# Tuning a nanobody against an IS200-like transposase domain

An aspartate sits on a helix in the middle of this binding site, with a tyrosine one turn before it and an arginine one turn after. The target is a transposase IS200-like domain-containing protein, and the binder is a 122-residue nanobody. Every structure and binding outcome here is computed rather than measured.

Target sequence: MKLDSNNHSVFLLYYHLVLVVKYRRNVFDDDMSDYAKDMFIRLSENYNITLVEWNHDVDHVHILFKAHPNTEMTKFINAYKSASSRLIKRDFPQVKKKLWKEMFWSRSFCLLTTGGSPIDVVKKYVENQGEK

Starting nanobody: QVQLQESGGGLVQPGGSLRLSCAASGFIIKFRTMSWVRQAPGEGREWVSSIFPGDGETYYADSVKGRFTIARDNVKNTLYLLMDSLKSDDTAVYYCAKNGYSFRIVSTFAYWGQGTQVTVSS

In silico complex, binder last:
């Protein structure tokens, strides 16, 4: 990772990102999760993001990563969601039968910085995605 | 069970070429980031090259860029490293590996082959 040490302190923050499949459709297996993870890693090179942890369930992923706080997080997350949705549907076309209108990710995401209790926030966020 | 088996190493003169192969079983390499790593005598392990799933983007260490080519055959489930313009500094045991949370940080890699020896000397 390249650190910016201009006239500021150099530091990285940990971020918890949760992405949920639209309407919590059950799509992920280990192969698809590893594929999605590798897309995250590749795109991270363009944004100075370092993946720390990747965990999946059948309908969502929980991602821990480090980044400089000036990183354009929304731009990165939207680029990742767009690329991974397109590539997963191309290379795992059977997933389309499980999706609502072929939409992979929910439009929203949950992004938290360190210092909170991410498991309670993540549980509530995921539960609310299935209610629609 | 995940298994990786490298082959194709040998003795070659400087300037020569070799093709290394890594047969994979227990998973589909098409959907994974795969890497070549080497270890020279008395040295730590050095990342050499990686290939990503999807569009197949490739990355190379500066020491091999322009001389080595990583490729895969999805039908044979086999990873390749084509090595050209070999130098004595390329002498090492070469391993293929399935990546973990980084494509360059070797300590994060999962599932390793047994390695194949490449020796470059006159």
């Amino acid at each position: 990772m390249k650190l910016d040490s201009n006239n500021h302190s150099v530091f990285l923050l940990y971020y918890h990102l949760v992405l949920v499949v639209k309407y919590r459709r059950n799509v992920f297996d280990d192969d698809m999760s590893d594929y999605a993870k590798d897309m995250f890693i590749r795109l991270s090179e363009n944004y100075n993001i370092t993946l720390v942890e990747w965990n999946h369930d059948v309908d969502h992923v929980h991602i821990l990563f480090k980044a400089h706080p000036n990183t354009e997080m929304t731009k990165f997350i939207n680029a990742y969601k767009s690329a991974s949705s397109r590539l997963i549907k191309r290379d795992f076309p059977q997933v389309k039968k499980k999706l609502w209108k072929e939409m992979f990710w929910s439009r929203s995401f949950c992004l938290l910085t360190t210092g909170g209790s991410p498991i309670d926030v993540v549980k509530k966020y995921v539960e609310n995605q299935g209610e629609k | 069970q995940v298994q990786l088996q490298e082959s194709g190493g040998g003795l070659v003169q400087p300037g020569g070429s070799l093709r290394l192969s890594c047969a994979a079983s227990g998973f589909i390499i098409k959907f994974r980031t795969m890497s070549w790593v080497r270890q020279a005598p008395g040295e730590g392990r050095e990342w050499v090259s990686s290939i990503f799933p999807g569009d197949g983007e490739t990355y190379y260490a500066d020491s091999v860029k322009g001389r080595f080519t990583i490729a895969r055959d999805n039908v044979k489930n086999t990873l390749y490293l084509l090595m050209d313009s070999l130098k004595s500094d390329d002498t090492a045991v070469y391993y293929c590996a399935k990546n973990g949370y980084s494509f360059r940080i070797v300590s994060t890699f999962a599932y390793w082959g047994q390695g194949t020896q490449v020796t470059v000397s006159s």

Numbering is sequential along each chain, with no antibody scheme. In the starting model, the nanobody's CDR1 and CDR2 loops meet at that aspartate, target D38, while CDR3 reaches further along the helix and onto a neighbouring strand. Each round mutates the running best nanobody, which is replaced only when a variant comes out ahead.

Round 1. G100E is expected to hurt. This CDR3 glycine only grazes target K37 and I41, and with glutamate the model cannot place the nanobody reliably. An acid near a lysine looks attractive, but there may be no room for a side chain.

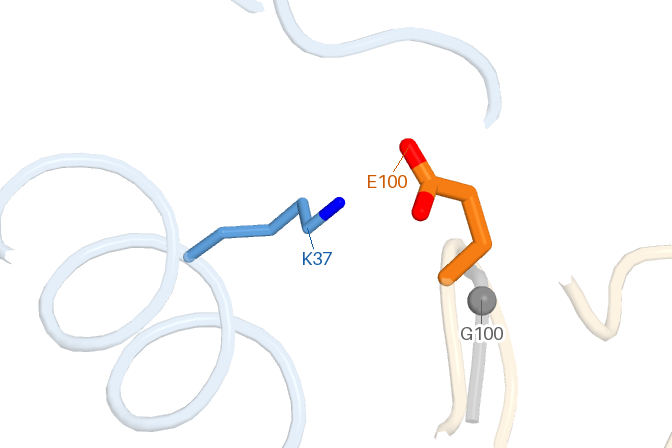
G100E beside target K37, with the old residue in gray, the new one in orange and the target's residues in blue. The close-ups each come from a single predicted structure, whose polar contacts are dashed; the text follows the consensus of the predictions, so the two can differ.

Round 2. F31E+P53N comes out far behind in the prediction. Binder F31 rests against target Y35 and F92, and binder P53 against target Y35, D38 and M39. The variant has no dependable pose. Polar replacements probably suit this largely hydrophobic patch poorly, though their effects cannot be separated.

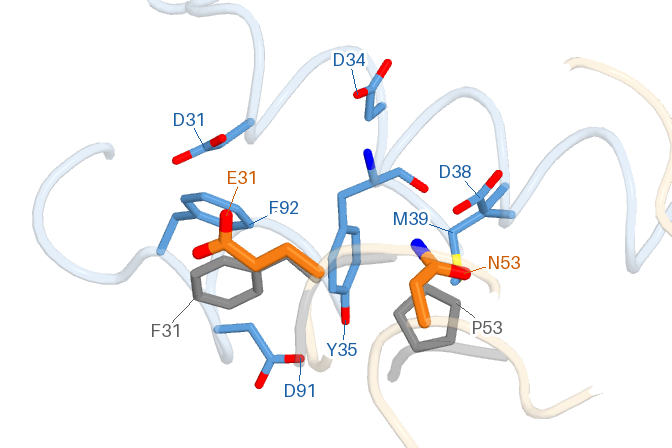
F31E+P53N laid onto the earlier design's pose, near target Y35, D38, M39 and F92.

Round 3. The prediction puts F31Y+Y101R behind. Tyrosine at binder position 31 keeps the aromatic packing and adds a hydrogen bond to the backbone of target D91. Binder Y101 lies against target K37, L51, V52 and E53, whereas arginine only brushes I41, L51 and V52. Binder P53 also loses target M39. The lost packing may outweigh the new bond.

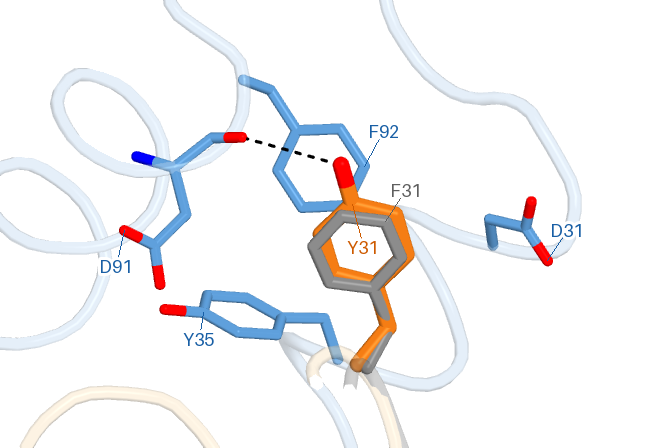
F31Y with target D31, Y35, D91 and F92.

Round 4. E57F+S102V is expected to hurt. Binder E57 leans on target R42 and forms a salt bridge with it, while binder S102 hardly meets target I41. No reliable pose emerges. Losing the charge pair is a plausible cause, but the valine could contribute.

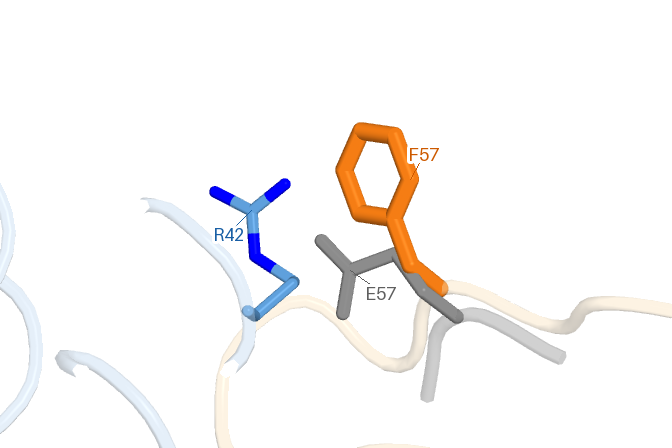
E57F beside target R42.

Round 5. With P53F+Y101F, the design falls far behind in the prediction. The compact proline against target Y35, D38 and M39 becomes a bulky aromatic, while the tyrosine on the target strand loses only its hydroxyl. The proline mutation looks more disruptive, although the pose is too uncertain to confirm that.

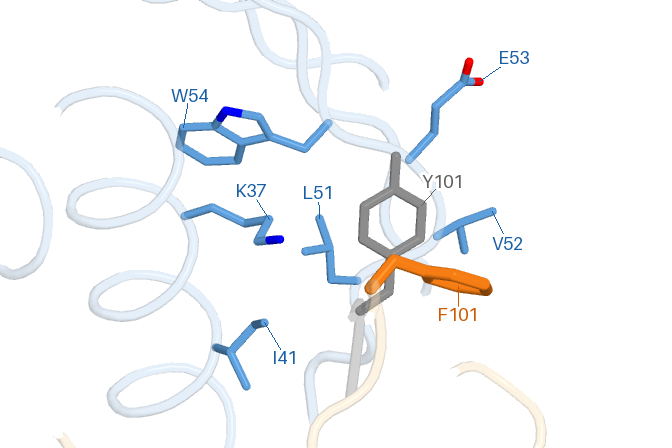
Y101F overlaid on the earlier design's pose, with target K37, L51, V52 and E53.

Round 6. P53V alone is expected to hurt badly. Even a small hydrophobic replacement leaves the complex unsettled. This suggests that proline's fit against target Y35, D38 and M39, or its restraint on the CDR2 backbone, is hard to replace.

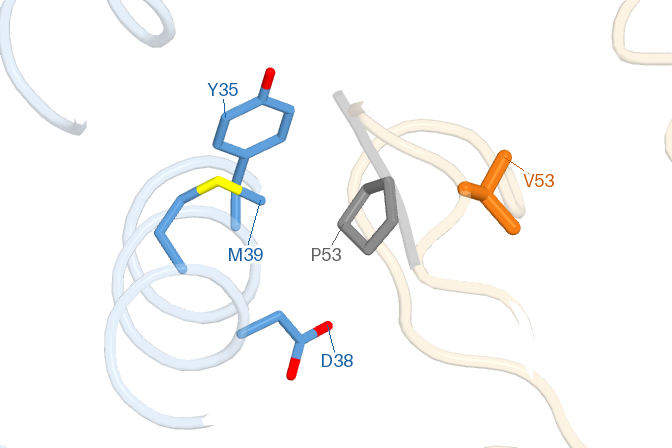
P53V laid onto the earlier design's pose, against target Y35, D38 and M39.

Round 7. G54I lands far behind in the prediction. The glycine's backbone hydrogen-bonds to target R90, and the isoleucine variant cannot be placed with confidence. A branched side chain may crowd the target or resist a turn that glycine makes easily.

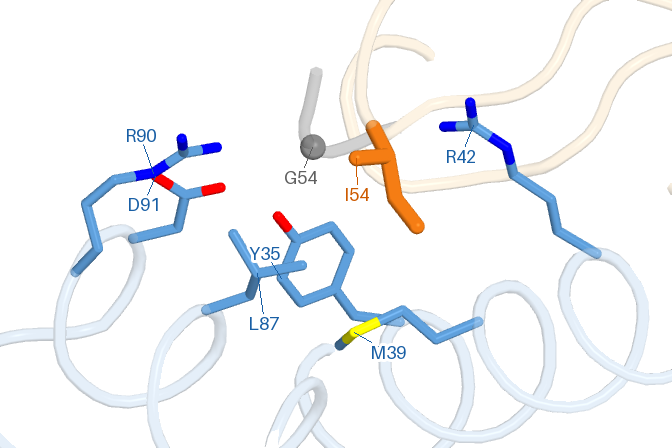
G54I among target Y35, M39, R42, L87 and R90.

Round 8. F103P is expected to hurt a great deal. The phenylalanine lies along target E45, and no trustworthy pose survives the swap. Besides removing the aromatic ring, proline restricts the backbone and may distort CDR3.

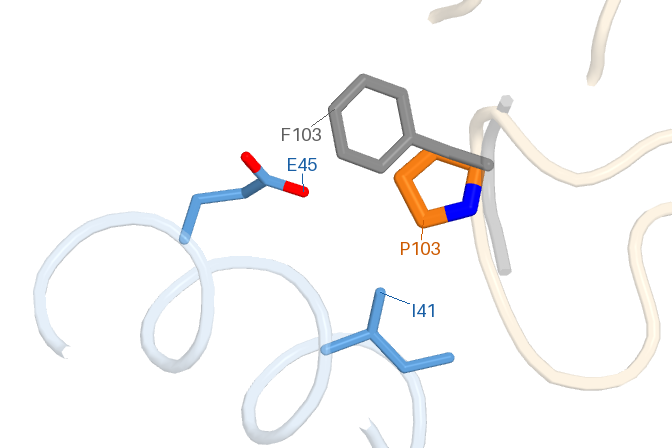
F103P overlaid on the earlier design's pose, near target I41 and E45.

Round 9. Y101L comes out far ahead in the prediction and becomes the running best. Tyrosine touches target K37, L51, V52 and E53, while leucine settles against just L51. Two leucines make a natural hydrophobic pair, and the smaller side chain may seat more easily, though the contacts alone do not explain so large a gain.

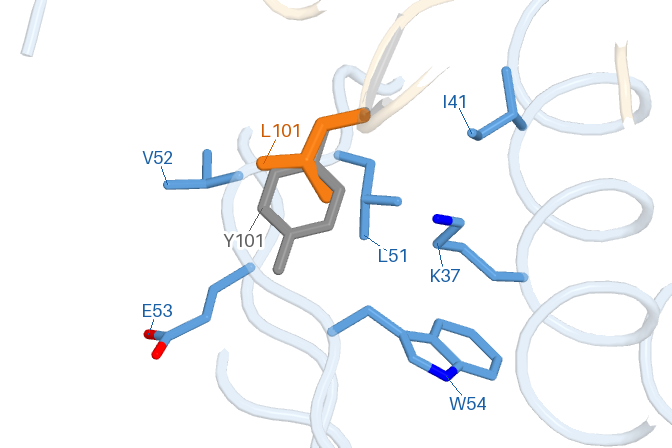
Y101L with target K37, I41 and L51 through W54.

Round 10. F52K+L101W is expected to hurt severely. Binder F52 covers target D38, I41 and R42, and binder L101 meets target L51. The variant finds no convincing placement. Lysine may be repelled by target R42, tryptophan may be too large beside the strand, or both.

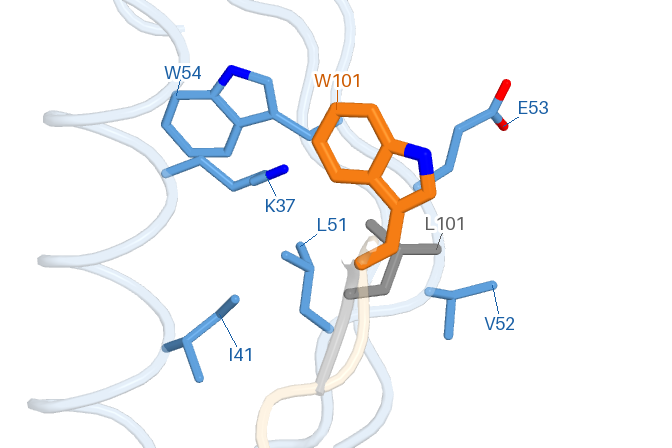
L101W laid onto the earlier design's pose, with target K37, I41 and L51 through W54.

Round 11. F103L+A110D is expected to help, and both mutations are carried forward. Leucine lies against target E45 as phenylalanine did. The alanine has no lasting target contact, whereas aspartate just reaches target K37. A weak charge attraction is possible, but neither mutation can take the credit alone.

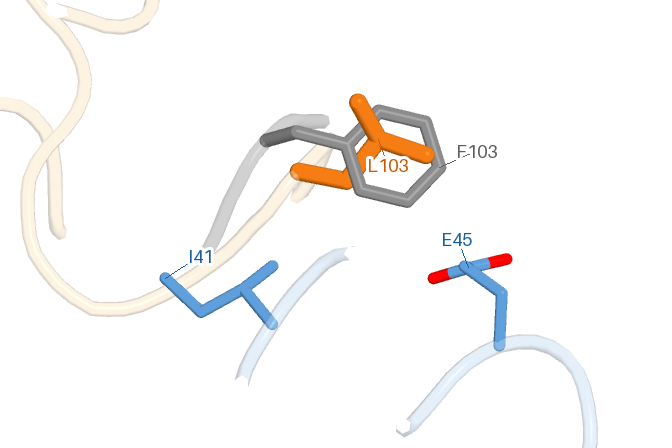
F103L beside target I41 and E45.

Round 12. The prediction leaves G54D+D55L far behind. Both original residues hold target R90, the glycine through its backbone and the aspartate through a salt bridge. The variant has no reliable pose. As in round 7, losing the glycine may be the problem, though here it is not isolated.

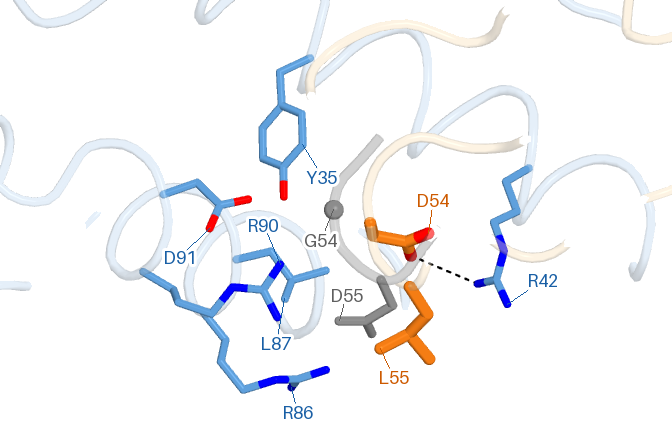
G54D+D55L near target Y35, R42, R86 and R90.

Round 13. R32Y+R104G is expected to hurt substantially. Binder R32 forms salt bridges with target D31 and D34, and binder R104 with target E45. Removing both arginines plausibly releases both ends of the helix, and the model no longer settles on a pose.

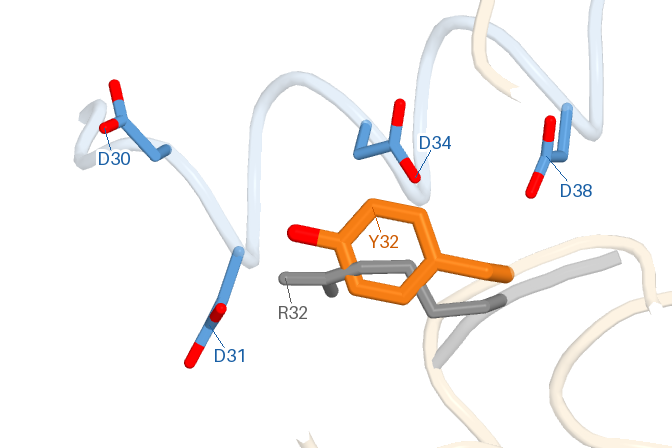
R32Y overlaid on the earlier design's pose, with target D30, D31, D34 and D38.

Round 14. D55S comes out far behind in the prediction. The salt bridge to target R90 disappears, and serine makes no consistent contact. Binder F52, P53 and E57 lose their packing against target I41, M39 and R42 respectively, although binder L101 gains target V52. The whole of CDR2 appears to sit less snugly.

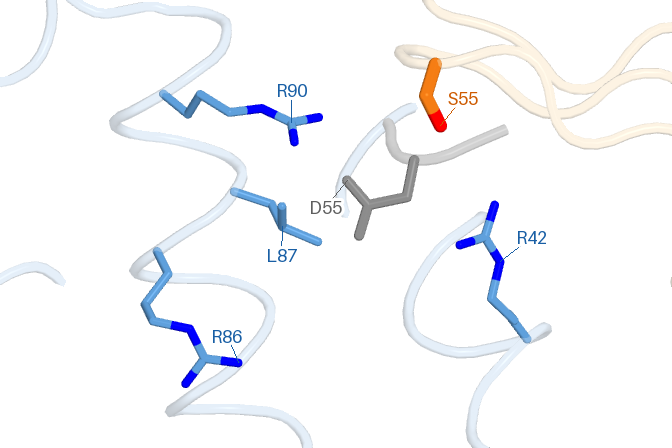
D55S with target R42, R86, L87 and R90.

Round 15. T33A+F52W is expected to hurt considerably. Alanine keeps the backbone hydrogen bond to target D38 but lacks the hydroxyl that gives threonine a second one. Tryptophan retains phenylalanine's contacts with target D38 and I41 but loses R42. Binder P53 also leaves target M39, and binder G100 loses a backbone hydrogen bond to target K37. Either mutation could be responsible.

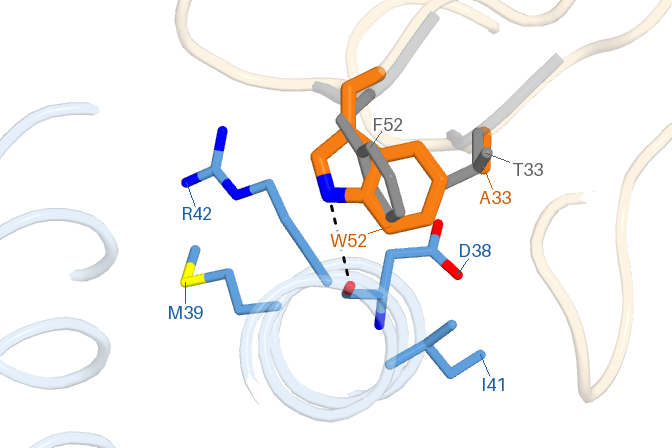
T33A+F52W against target D38, M39, I41 and R42.

Round 16. In the prediction, K98N+L101R trails far behind. Binder K98 pairs with target D34 despite the like charge of target K37 nearby, and asparagine engages neither. Arginine at 101 touches target V52, where leucine in the running best touches L51 and E53. Binder R32 shifts from target D31 toward D38 and K37, and binder F52 loses target I41, suggesting that the disturbance spreads across the loops.

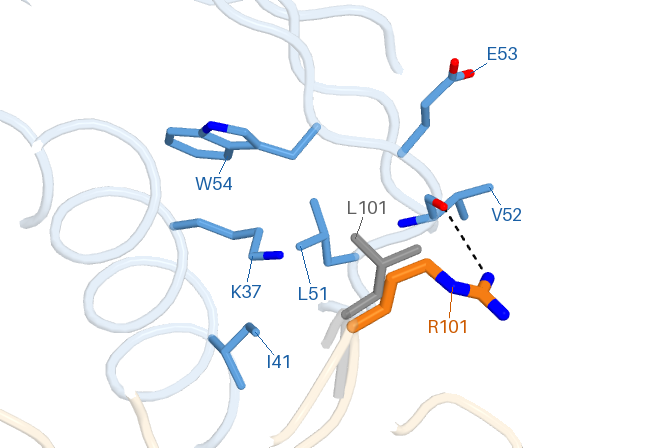
L101R with target K37, I41 and L51 through W54.

Round 17. D55G+I105D comes out ahead in the prediction and becomes the running best. Glycine gives up the salt bridge and only skims target R90, and binder E57 loses its packing against target R42. Binder position 105 has no stable target contact before or after. The contacts do not explain the gain. Glycine may allow a turn that serine cannot, or the new aspartate may compensate indirectly.

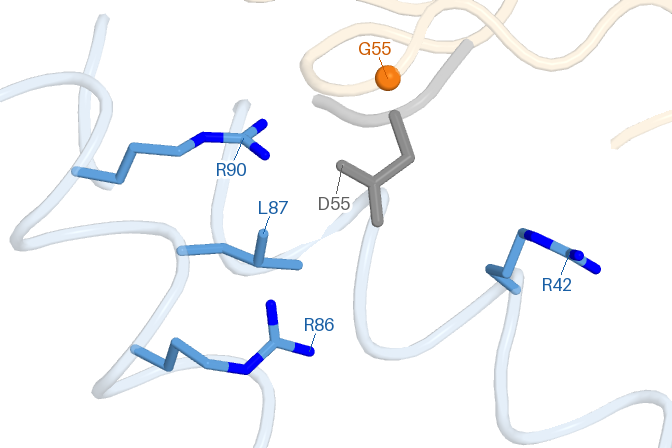
D55G with target R42, R86, L87 and R90.

Round 18. R32N+L101F is expected to hurt greatly. Binder R32 hydrogen-bonds to the backbone of target D30 and pairs with D31 and D34, a network that short, neutral asparagine is unlikely to reproduce. Phenylalanine also puts a ring back beside target L51. With no dependable pose and two mutations, the cause stays open.

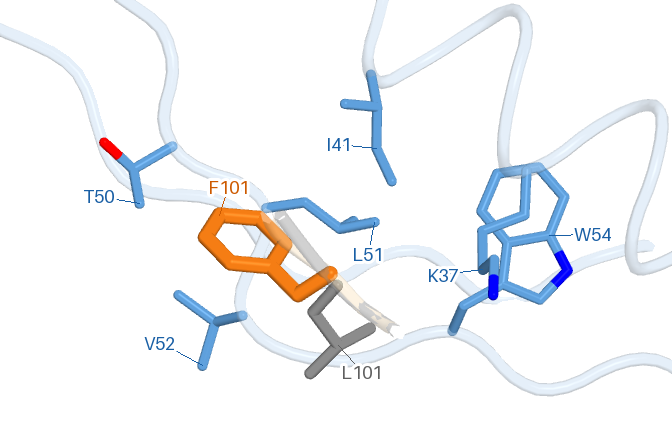
L101F laid onto the earlier design's pose, near target K37, I41, L51 and V52.

The best design overall is the one from round 17. It carries D55G+Y101L+F103L+I105D+A110D, comes out far ahead of the start in the prediction, and has a confidently modelled interface.

Final nanobody: QVQLQESGGGLVQPGGSLRLSCAASGFIIKFRTMSWVRQAPGEGREWVSSIFPGGGETYYADSVKGRFTIARDNVKNTLYLLMDSLKSDDTAVYYCAKNGLSLRDVSTFDYWGQGTQVTVSS

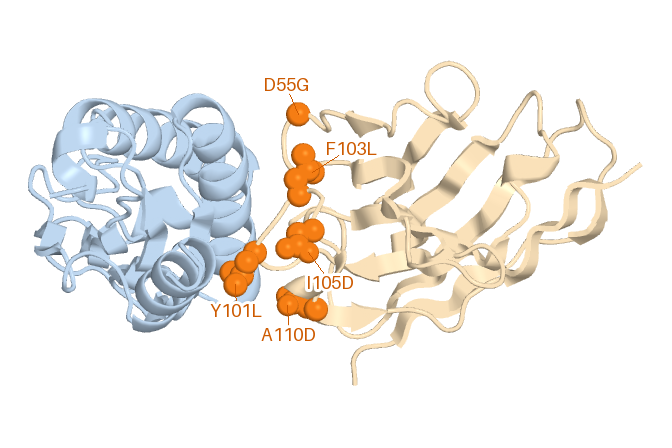
The whole final complex, with the target in pale blue, the binder in pale orange and side chains that differ from the start as orange spheres.

What does this target want from a binder? The predictions favor matching the charges along its helix: binder R32 for target D31 and D34, binder K98 for target D34, binder E57 for target R42, and binder R104 for target E45. At the centre, the small polar binder T33 hydrogen-bonds to target D38 through both backbone and side chain. These positions were only mutated in pairs, so their individual importance is inferred.

Around those polar contacts, the predictions favor hydrophobic side chains of a fitting size. Binder F31 supplies an aromatic ring for target Y35 and F92, and binder F52 another for target D38 and R42. Binder P53 fits against target Y35, D38 and M39. Leucine at binder position 101, facing target L51, is the one improvement traced to a single mutation.

The predictions disfavor replacing binder P53, adding bulk at G54, or putting glutamate at 100 or proline at 103. Binder position 55 calls for care: serine is expected to hurt badly, yet glycine together with I105D comes out ahead, so the salt bridge to target R90 appears dispensable in at least one setting.